Mutating an antibody Fv against biphenyl 2,3-dioxygenase

The target is bacterial biphenyl 2,3-dioxygenase; the chain used here may represent just one domain of it.

Target sequence: MGFVKVGTVDQAPPGTAKVYEVEGKSIAVCNVGGKFYAIDDACTHDGGSLDQGELDGFEIECPRHAARFDVRSGEVTAPPADDPVTTFNVRVQGNDIELEV

The binder is an antibody Fv of 220 residues, made of a VH and a VL chain.

Starting design: VH: EVQLQESGPSLVKPSQTLSLTCSVTGDSITNGPWSWIRKFPGNKLEYMGYIVNQGNTDYHPSLKSRISITRDTSKNQYYLQLNSVTTEDTATYYCARLFSPYWGQGTSVTVSS VL: DIVLTQSPATLSVTPGDSVSLSCRASQSVSKHLHWYQQKSHESPRLLIKYASQLLSGIPSRFSGSGSGTDFTLSINSVETEDFGMYFCQQDRTDPLTFGGGTKLEIK

Structure prediction before any mutation:
């Protein structure tokens, strides 16, 4: 068990987030300066899709009501969300993005 | 109340490895990021690196060839390993939770023959 | 690397004065600029995150403003416990970097 391939590095260029469906979960994979961070794609305020929002440094902004989260910890960095998002282990093996769910 | 405490040697010889432990109480080590910072003589702060919840690490480029940051969730500790030290590594070393008021007290490390 | 330039290097004031400390980034860091205080013989303490978000437990006389490249930490009516070093720090881009600091000292 452990890591599952979900995509490739070329699919998620720096400054972007891409959602992957893995084992019934929607997981946003965020590329910040060539390093990858995985979080639950659902904003804890209203379920908005975080992969559709703006990634600014290590903050991702929900497109619905502009709640923001730090992708490294899942913690809320701006309202209206109150609860953190779940984080997931992510690694790059060669050109492959792998998640542990 | 979250508390961090550094432990390790205060004197290390050149070319050896500096190994430090940060013990965390009051929160889980999985609620990071957890970082190592050092303060040189002359009050210059250097951000050495961190370990995030997802298990990834990020290191200052000037240290990347000789630094390792790891954690042990069962002991609620995280670690700094700095290889091949020189006298330029003499500093006070802090462990800290990134973006929080929680820092250790600091531990003074001298690199000398 | 993003260079953070703090000015002035030293600021001498009397308790009760209001002060502003400057941090200028070599390129835009958006709002990803944070302020720390370090008193003599103490560890650094985070005061403000994301330019203007005051941490819980930090006195309301502290405030922060700015975005992009120019940032200000303000202390309204300095108290004796406020003397020490102040550092800005950015995390918009790795590596994370600190400014050189401003020393706030009693006149």
């Amino acid at each position: 068990m452990g890591f599952v391939k979900v995509g490739t590095v070329d699919q998620a260029p720096p400054g972007t987030a891409k959602v992957y469906e893995v084992e019934g979960k929607s997981i946003a994979v965020c590329n910040v300066g060539g390093k990858f961070y995985a979080i639950d794609d659902a904003c804890t305020h209203d379920g908005g899709s975080l992969d559709q929002g703006e990634l600014d440094g290590f903050e991702i902004e929900c497109p619905r009501h502009a709640a923001r989260f730090d992708v490294r910890s899942g913690e809320v960095t701006a309202p209206p969300a109150d609860d953190p998002v779940t984080t997931f282990n992510v690694r790059v093996q060669g050109n492959d993005i792998e998640l542990e769910v | 109340e979250v508390q961090l405490q550094e432990s390790g040697p205060s004197l290390v010889k050149p070319s050896q490895t500096l190994s430090l432990t940060c013990s965390v109480t009051g929160d889980s080590i999985t609620n990071g990021p957890w970082s190592w910072i050092r303060k040189f003589p002359g009050n210059k702060l250097e951000y050495m690196g961190y370990i995030v919840n997802q298990g990834n690490t990020d290191y200052h480029p000037s240290l990347k060839s000789r630094i390792s940051i790891t954690r042990d969730t069962s002991k609620n500790q995280y670690y700094l390993q700095l290889n091949s030290v020189t006298t330029e590594d003499t500093a006070t070393y802090y462990c800290a939770r990134l973006f929080s008021p929680y820092w250790g007290q600091g531990t003074s490390v001298t690199v000398s023959s | 690397d993003i260079v953070l330039t703090q000015s002035p290097a030293t600021l001498s004031v009397t308790p009760g004065d209001s002060v502003s400390l400057s941090c200028r980034a070599s390129q835009s860091v958006s709002k990803h600029l944070h302020w720390y205080q370090q008193k003599s013989h103490e560890s650094p303490r985070l005061l403000i995150k994301y330019a203007s978000q005051l941490l819980s437990g930090i006195p309301s006389r502290f405030s922060g403003s700015g975005s992009g490249t120019d940032f200000t930490l303000s202390i309204n009516s300095v108290e004796t416990e406020d003397f020490g070093m102040y550092f800005c720090q950015q995390d918009r881009t790795d590596p994370l970097t600190f400014g050189g600091g401003t020393k706030l000292e009693i006149k």

The site on the target combines strand residues (K35, Y37, D56, E59, D70, N89) with loop residues (G57, F58, R72, S73, E75, T77, T87, F88). It is largely polar and carries both kinds of charge. At the start, CDR-H2 lies against target K35, R72, S73 and T87, CDR-H3 reaches E75, and the VL loops cover the stretch from D56 to E59.

Numbering runs sequentially along each chain, not by an antibody scheme, and binder residues are marked VH or VL. Each design is compared with the parent, meaning the best design so far. All structures and effects on binding are computed predictions, and none is measured.

Design 1. VH R97L is a predicted loss for binding. In the parent, this CDR-H3 arginine forms a salt bridge with target E75, whereas leucine finds no lasting partner. Elsewhere, hydrogen bonds disappear from VH N53 to the target S73 backbone and from VL H32 to the target D56 side chain. In exchange, VH N31 settles against target S73, VH Y50 hydrogen-bonds to target Y37, and the VH T57 backbone bonds to target K35. The cost may come from how leucine rearranges the interface, so it cannot simply be assigned to the missing salt bridge. The parent stays.

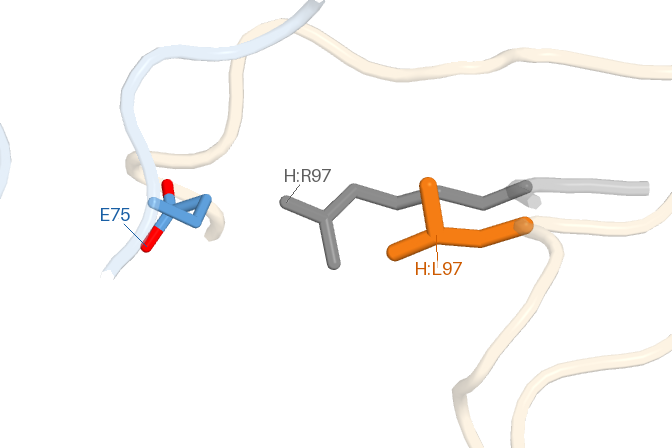
VH R97L near target E75, with the old side chain in gray, the new one in orange and the target in blue. Each close-up shows one of several predicted models, with close polar atoms joined by dashes; a bond that most other predictions lack is treated as absent in the text.

Design 2. Predicted affinity class for VL L96E: severely compromised. The CDR-L3 leucine only grazes target R72. With glutamate, the binder cannot be placed reliably on the target, so there are no new contacts to read. An acid near arginine might look attractive, but VL D91 already pairs with target R72 and sits close to target D70. Another carboxylate may crowd this region with negative charge while removing nonpolar support. The leucine is kept.

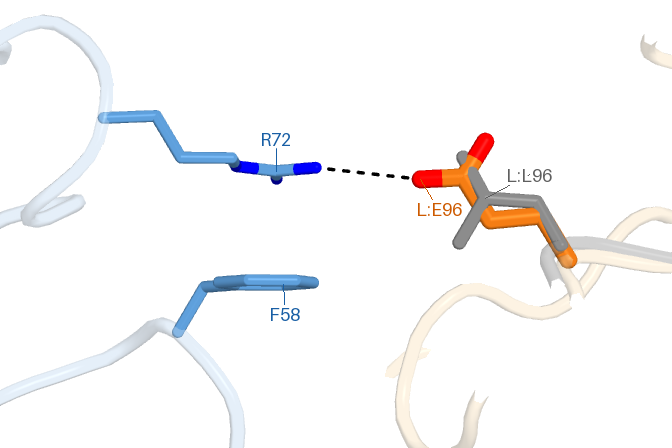
VL L96E with target F58 and R72.

Design 3. Our model estimates that VH Q54L greatly diminishes binding. This CDR-H2 glutamine hydrogen-bonds to the backbone of target A38 and V71 and rests against target R72, T87 and F88. The leucine variant has no trustworthy bound arrangement. Leucine is similar in size, but its side chain cannot form hydrogen bonds, which suggests that the amide helps anchor the loop. The mutation is dropped.

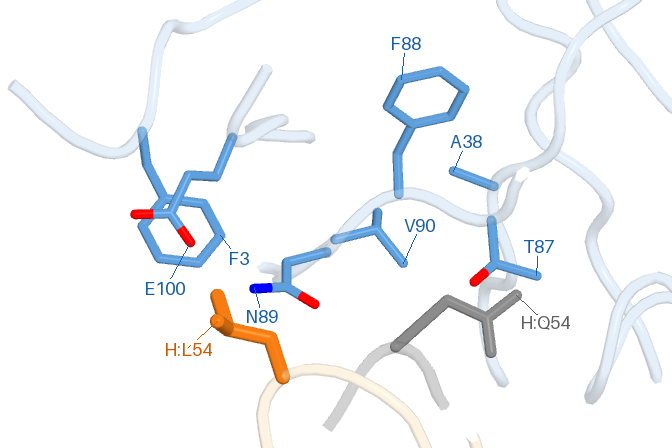
VH Q54L laid onto the parent's pose, among target residues including A38, T87, F88 and N89.

Design 4. It would seem that VH R97H leaves predicted affinity for the target about where it was. The salt bridge to target E75 goes, and histidine makes no persistent contact in its place. That bridge therefore looks dispensable. Taken with design 1, the result suggests that this position tolerates a polar replacement better than a purely hydrophobic one. With no clear gain, the arginine stays.

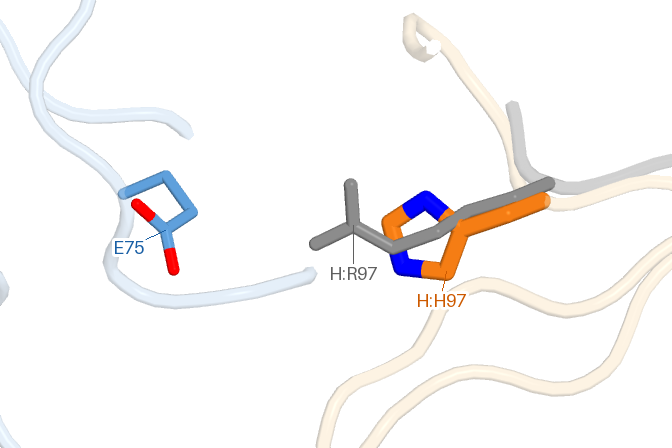
VH R97H with target E75.

Design 5. VL S30T is a predicted gain for binding. The CDR-L1 serine hydrogen-bonds to target D56, and threonine keeps that bond while also packing against the same residue. Threonine offers a hydroxyl plus a methyl group, so a plausible reading is that it adds contact surface without giving up the polar interaction. This design becomes the parent.

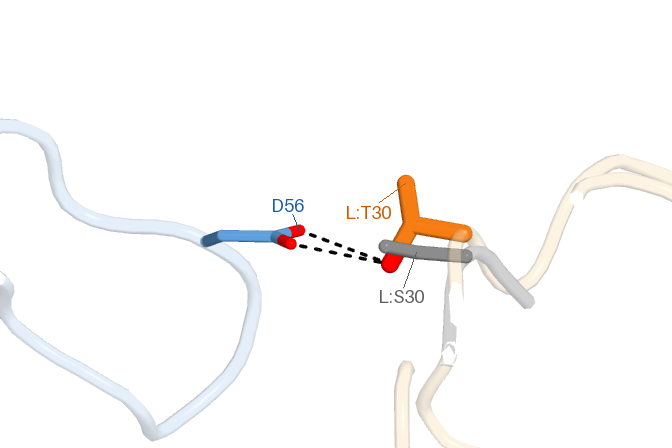
VL S30T beside target D56.

Design 6. Predicted affinity class for VL Y50K: heavily compromised. The CDR-L2 tyrosine lies against target E59 and T77. Lysine trades that packing for a salt bridge with E59, but also brings its positive charge near target R68. Loss of the broad ring, together with this repulsion, probably outweighs the new ion pair. A charge has to suit all of its neighbours, and here the tyrosine is retained.

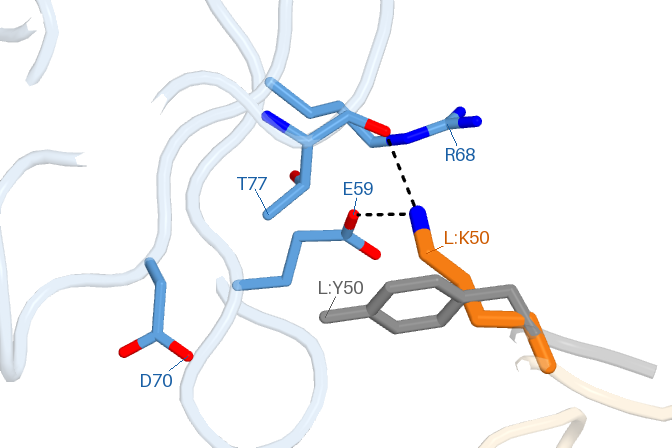
VL Y50K with target E59, R68, D70 and T77.

Design 7. Our model estimates that VH Q54L, now on the parent carrying VL T30, sharply diminishes binding. Here too the glutamine bonds to the backbone of target A38 and V71 and leans on T87 and F88, and again the leucine variant cannot be positioned with confidence. The improvement in CDR-L1 apparently cannot make up for losing this polar side chain in CDR-H2. The parent is unchanged.

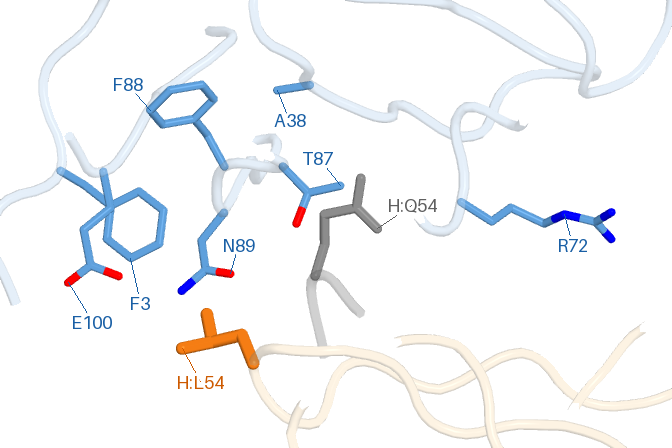
VH Q54L superimposed on the parent's pose, with target residues including A38, R72, T87 and F88.

Design 8. It would seem that VL D91E leaves modelled affinity for the target lower. The CDR-L3 aspartate forms a salt bridge with target R72 while lying near the like charge of target D70, and glutamate does the same. The contacts alone do not explain the loss. The extra methylene may make the carboxylate harder to fit between an attractive neighbour and a repulsive one. Aspartate is kept.

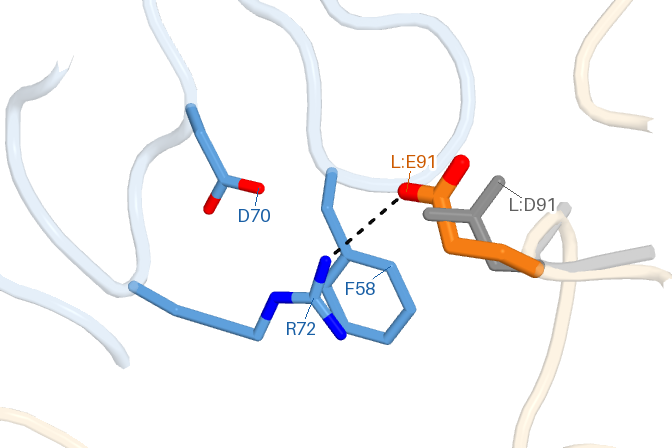
VL D91E with target F58, D70 and R72.

Design 9. VL Y50S is a computed loss for binding. Serine keeps none of the tyrosine's packing against target E59 and T77, and farther away the salt bridge from VL D94 to target K35 also goes. The drop is milder than with lysine in design 6. Both results fit the idea that the ring supplies useful surface, with lysine paying an additional price near target R68. The mutation is not carried forward.

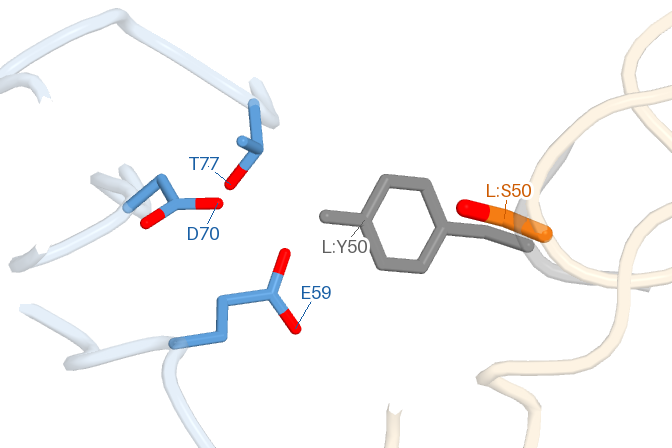
VL Y50S with target E59, D70 and T77.

Design 10. Predicted affinity class for VH P33I: improved. The CDR-H1 proline only brushes target R72 and S73, whereas isoleucine packs against R72. CDR-H2 adjusts as well: VH N53 gains a hydrogen bond to target T87 but loses its backbone-to-backbone bond with R72, VH V52 leaves target Y37, and VH Q54 releases the target V71 backbone. Arginine has a long aliphatic stem that a branched hydrocarbon can cover, and this may be what outweighs the lost contacts. This design becomes the parent.

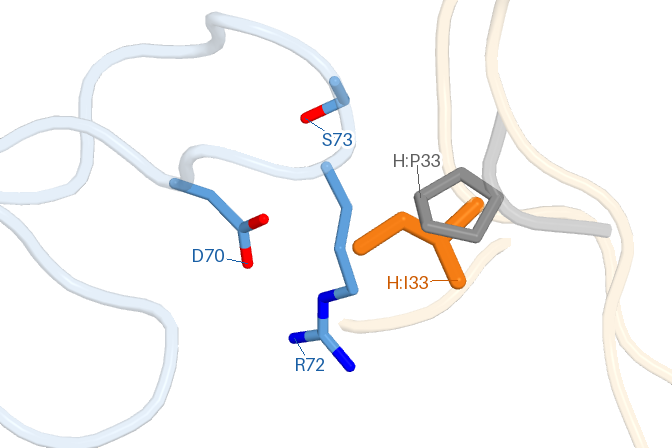
VH P33I with target D70, R72 and S73.

Design 11. Our model estimates that VH N31R does not appreciably change binding. Asparagine at this CDR-H1 position makes only glancing contact with target E75, and so does arginine, with no salt bridge forming. Nearby, VH I33 picks up packing against target S73 without evident benefit. A flexible, charged side chain may be as well satisfied by water as by a nearby acid. The asparagine stays.

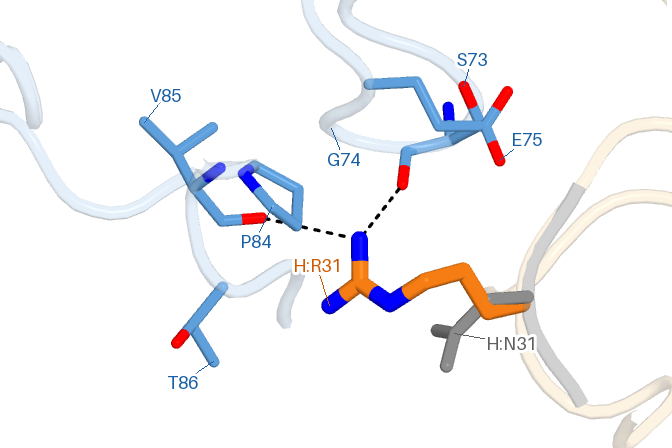
VH N31R with target S73, G74, E75 and P84 to T86.

Design 12. It would seem that VL T30S leaves computed affinity roughly where it was. This reversal of design 5 keeps the hydrogen bond to target D56 and gives up the packing against it. The local contacts do not explain why adding the methyl helps earlier while removing it costs little now. Its benefit may be modest, or may depend on the rest of the interface, which now includes VH I33. The parent keeps threonine.

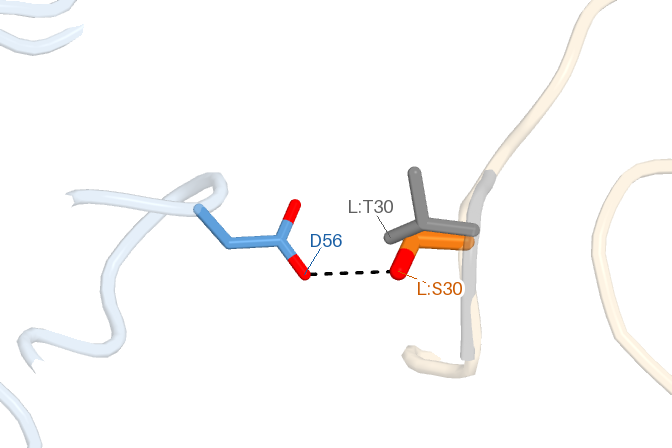
VL T30S beside target D56.

Design 13. VH D58E is a predicted gain for binding. The CDR-H2 aspartate forms a salt bridge with target K35, and glutamate preserves it while also lying against the lysine. In the same loop, VH Q54 gains hydrogen bonds to the backbone and side chain of target T87, along with packing against F88. The longer acid may reach K35 more comfortably and let the loop settle. The same substitution is unfavorable at VL D91, so the value of extra length appears to be local. This design becomes the parent.

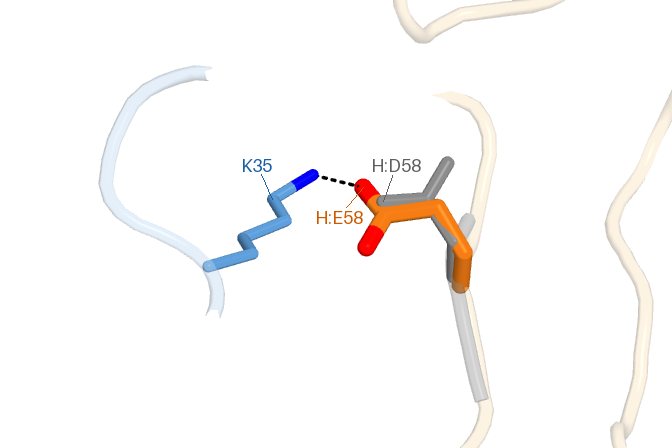
VH D58E beside target K35.

Design 14. Predicted affinity class for VH L98R: severely compromised. The CDR-H3 leucine makes only slight contact with target R72. Arginine forms a salt bridge with target D70 but places its charge close to R72, a residue on which several binder side chains converge. Repulsion and added bulk at this shared contact probably cost more than the bridge returns. The leucine is retained.

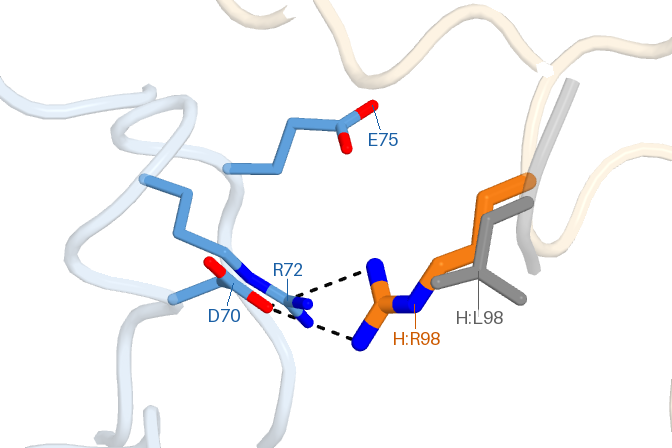
VH L98R with target D70, R72 and E75.

Design 15. Our model estimates that VH F99N diminishes binding. The CDR-H3 phenylalanine skims target D70 and R72, while asparagine holds no consistent contact. A new hydrogen bond from VH Q54 to target N89 does not rescue the design. Such light direct contacts explain little, and the ring may instead help support the loop or shelter neighbouring interactions from water. The parent stays.

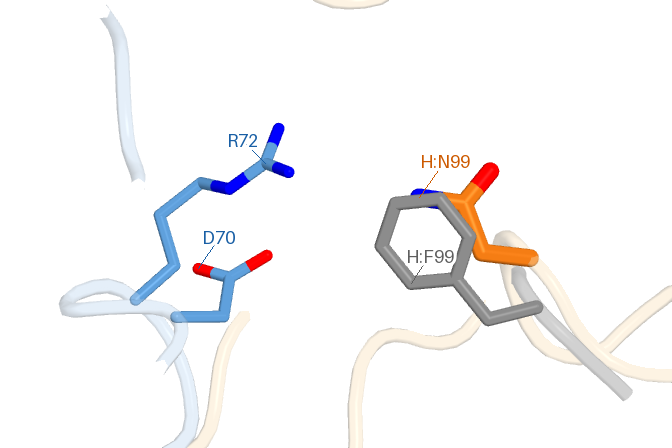
VH F99N with target D70 and R72.

Design 16. It would seem that VL D91A leaves predicted affinity for the target lower. Alanine relieves the like-charge contact with target D70, but it also removes the salt bridge to R72 and makes only faint contact with target F58. The attraction appears to be worth more than the repulsion costs. Together with design 8, this suggests that both the charge and the short reach of aspartate matter. The mutation is dropped.

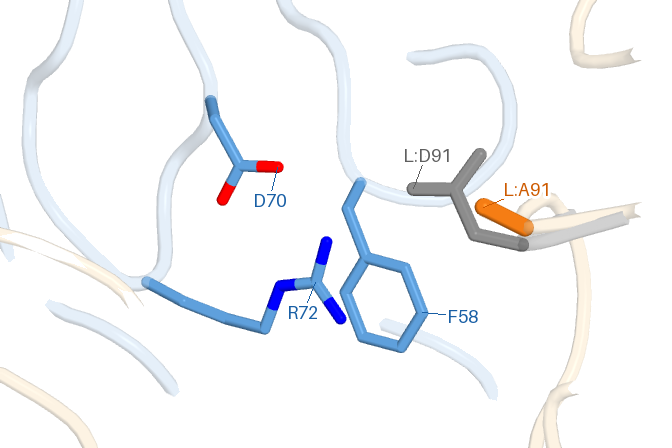
VL D91A with target F58, D70 and R72.

The best design overall is design 13, which carries VH P33I, VH D58E and VL S30T. Its predicted binding is far better than that of the starting design, and its interface is modelled with confidence.

Final design: VH: EVQLQESGPSLVKPSQTLSLTCSVTGDSITNGIWSWIRKFPGNKLEYMGYIVNQGNTEYHPSLKSRISITRDTSKNQYYLQLNSVTTEDTATYYCARLFSPYWGQGTSVTVSS VL: DIVLTQSPATLSVTPGDSVSLSCRASQSVTKHLHWYQQKSHESPRLLIKYASQLLSGIPSRFSGSGSGTDFTLSINSVETEDFGMYFCQQDRTDPLTFGGGTKLEIK

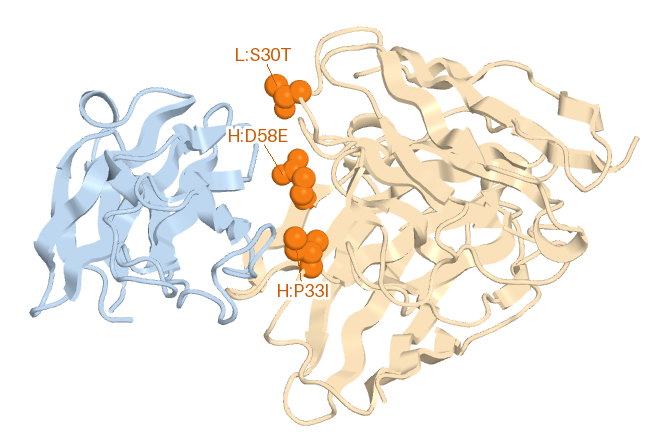
The final complex, with the target in pale blue, the binder in pale orange and the side chains that differ from the start as orange spheres.

The predictions favor a binder that surrounds target R72 with packing and a well-placed acid. In the final model, VH I33, VH Y50 and VH V52 lie against this arginine, VH Y50 also hydrogen-bonds to it, and VL D91 supplies the salt bridge. Isoleucine is preferred to proline at VH 33, and aspartate to either glutamate or alanine at VL 91. The nearby hydrophobic residues VL L96, VH L98 and VH F99 are best kept, however little they touch the target.

Around that center, the predictions favor a hydrogen-bonding amide at VH 54 near target T87 and F88, the longer acid at VH 58 for target K35, and an aromatic ring at VL 50 over target E59 and T77. Target D56 is held by VL H32, VL R92 and a small hydroxyl side chain at VL 30, where threonine does at least as well as serine. VL D94 also pairs with target K35, though it is untested by mutation, as are VL H32 and VL R92. There is some latitude near target E75, where VH 31 accepts arginine and VH 97 accepts histidine, although not leucine.

The largest predicted losses come from replacing the VH 54 amide with leucine and from putting a new charge in place of a nonpolar or aromatic side chain. In particular, the predictions argue against reaching for target E59 or D70 with a positive residue that also lands beside target R68 or R72.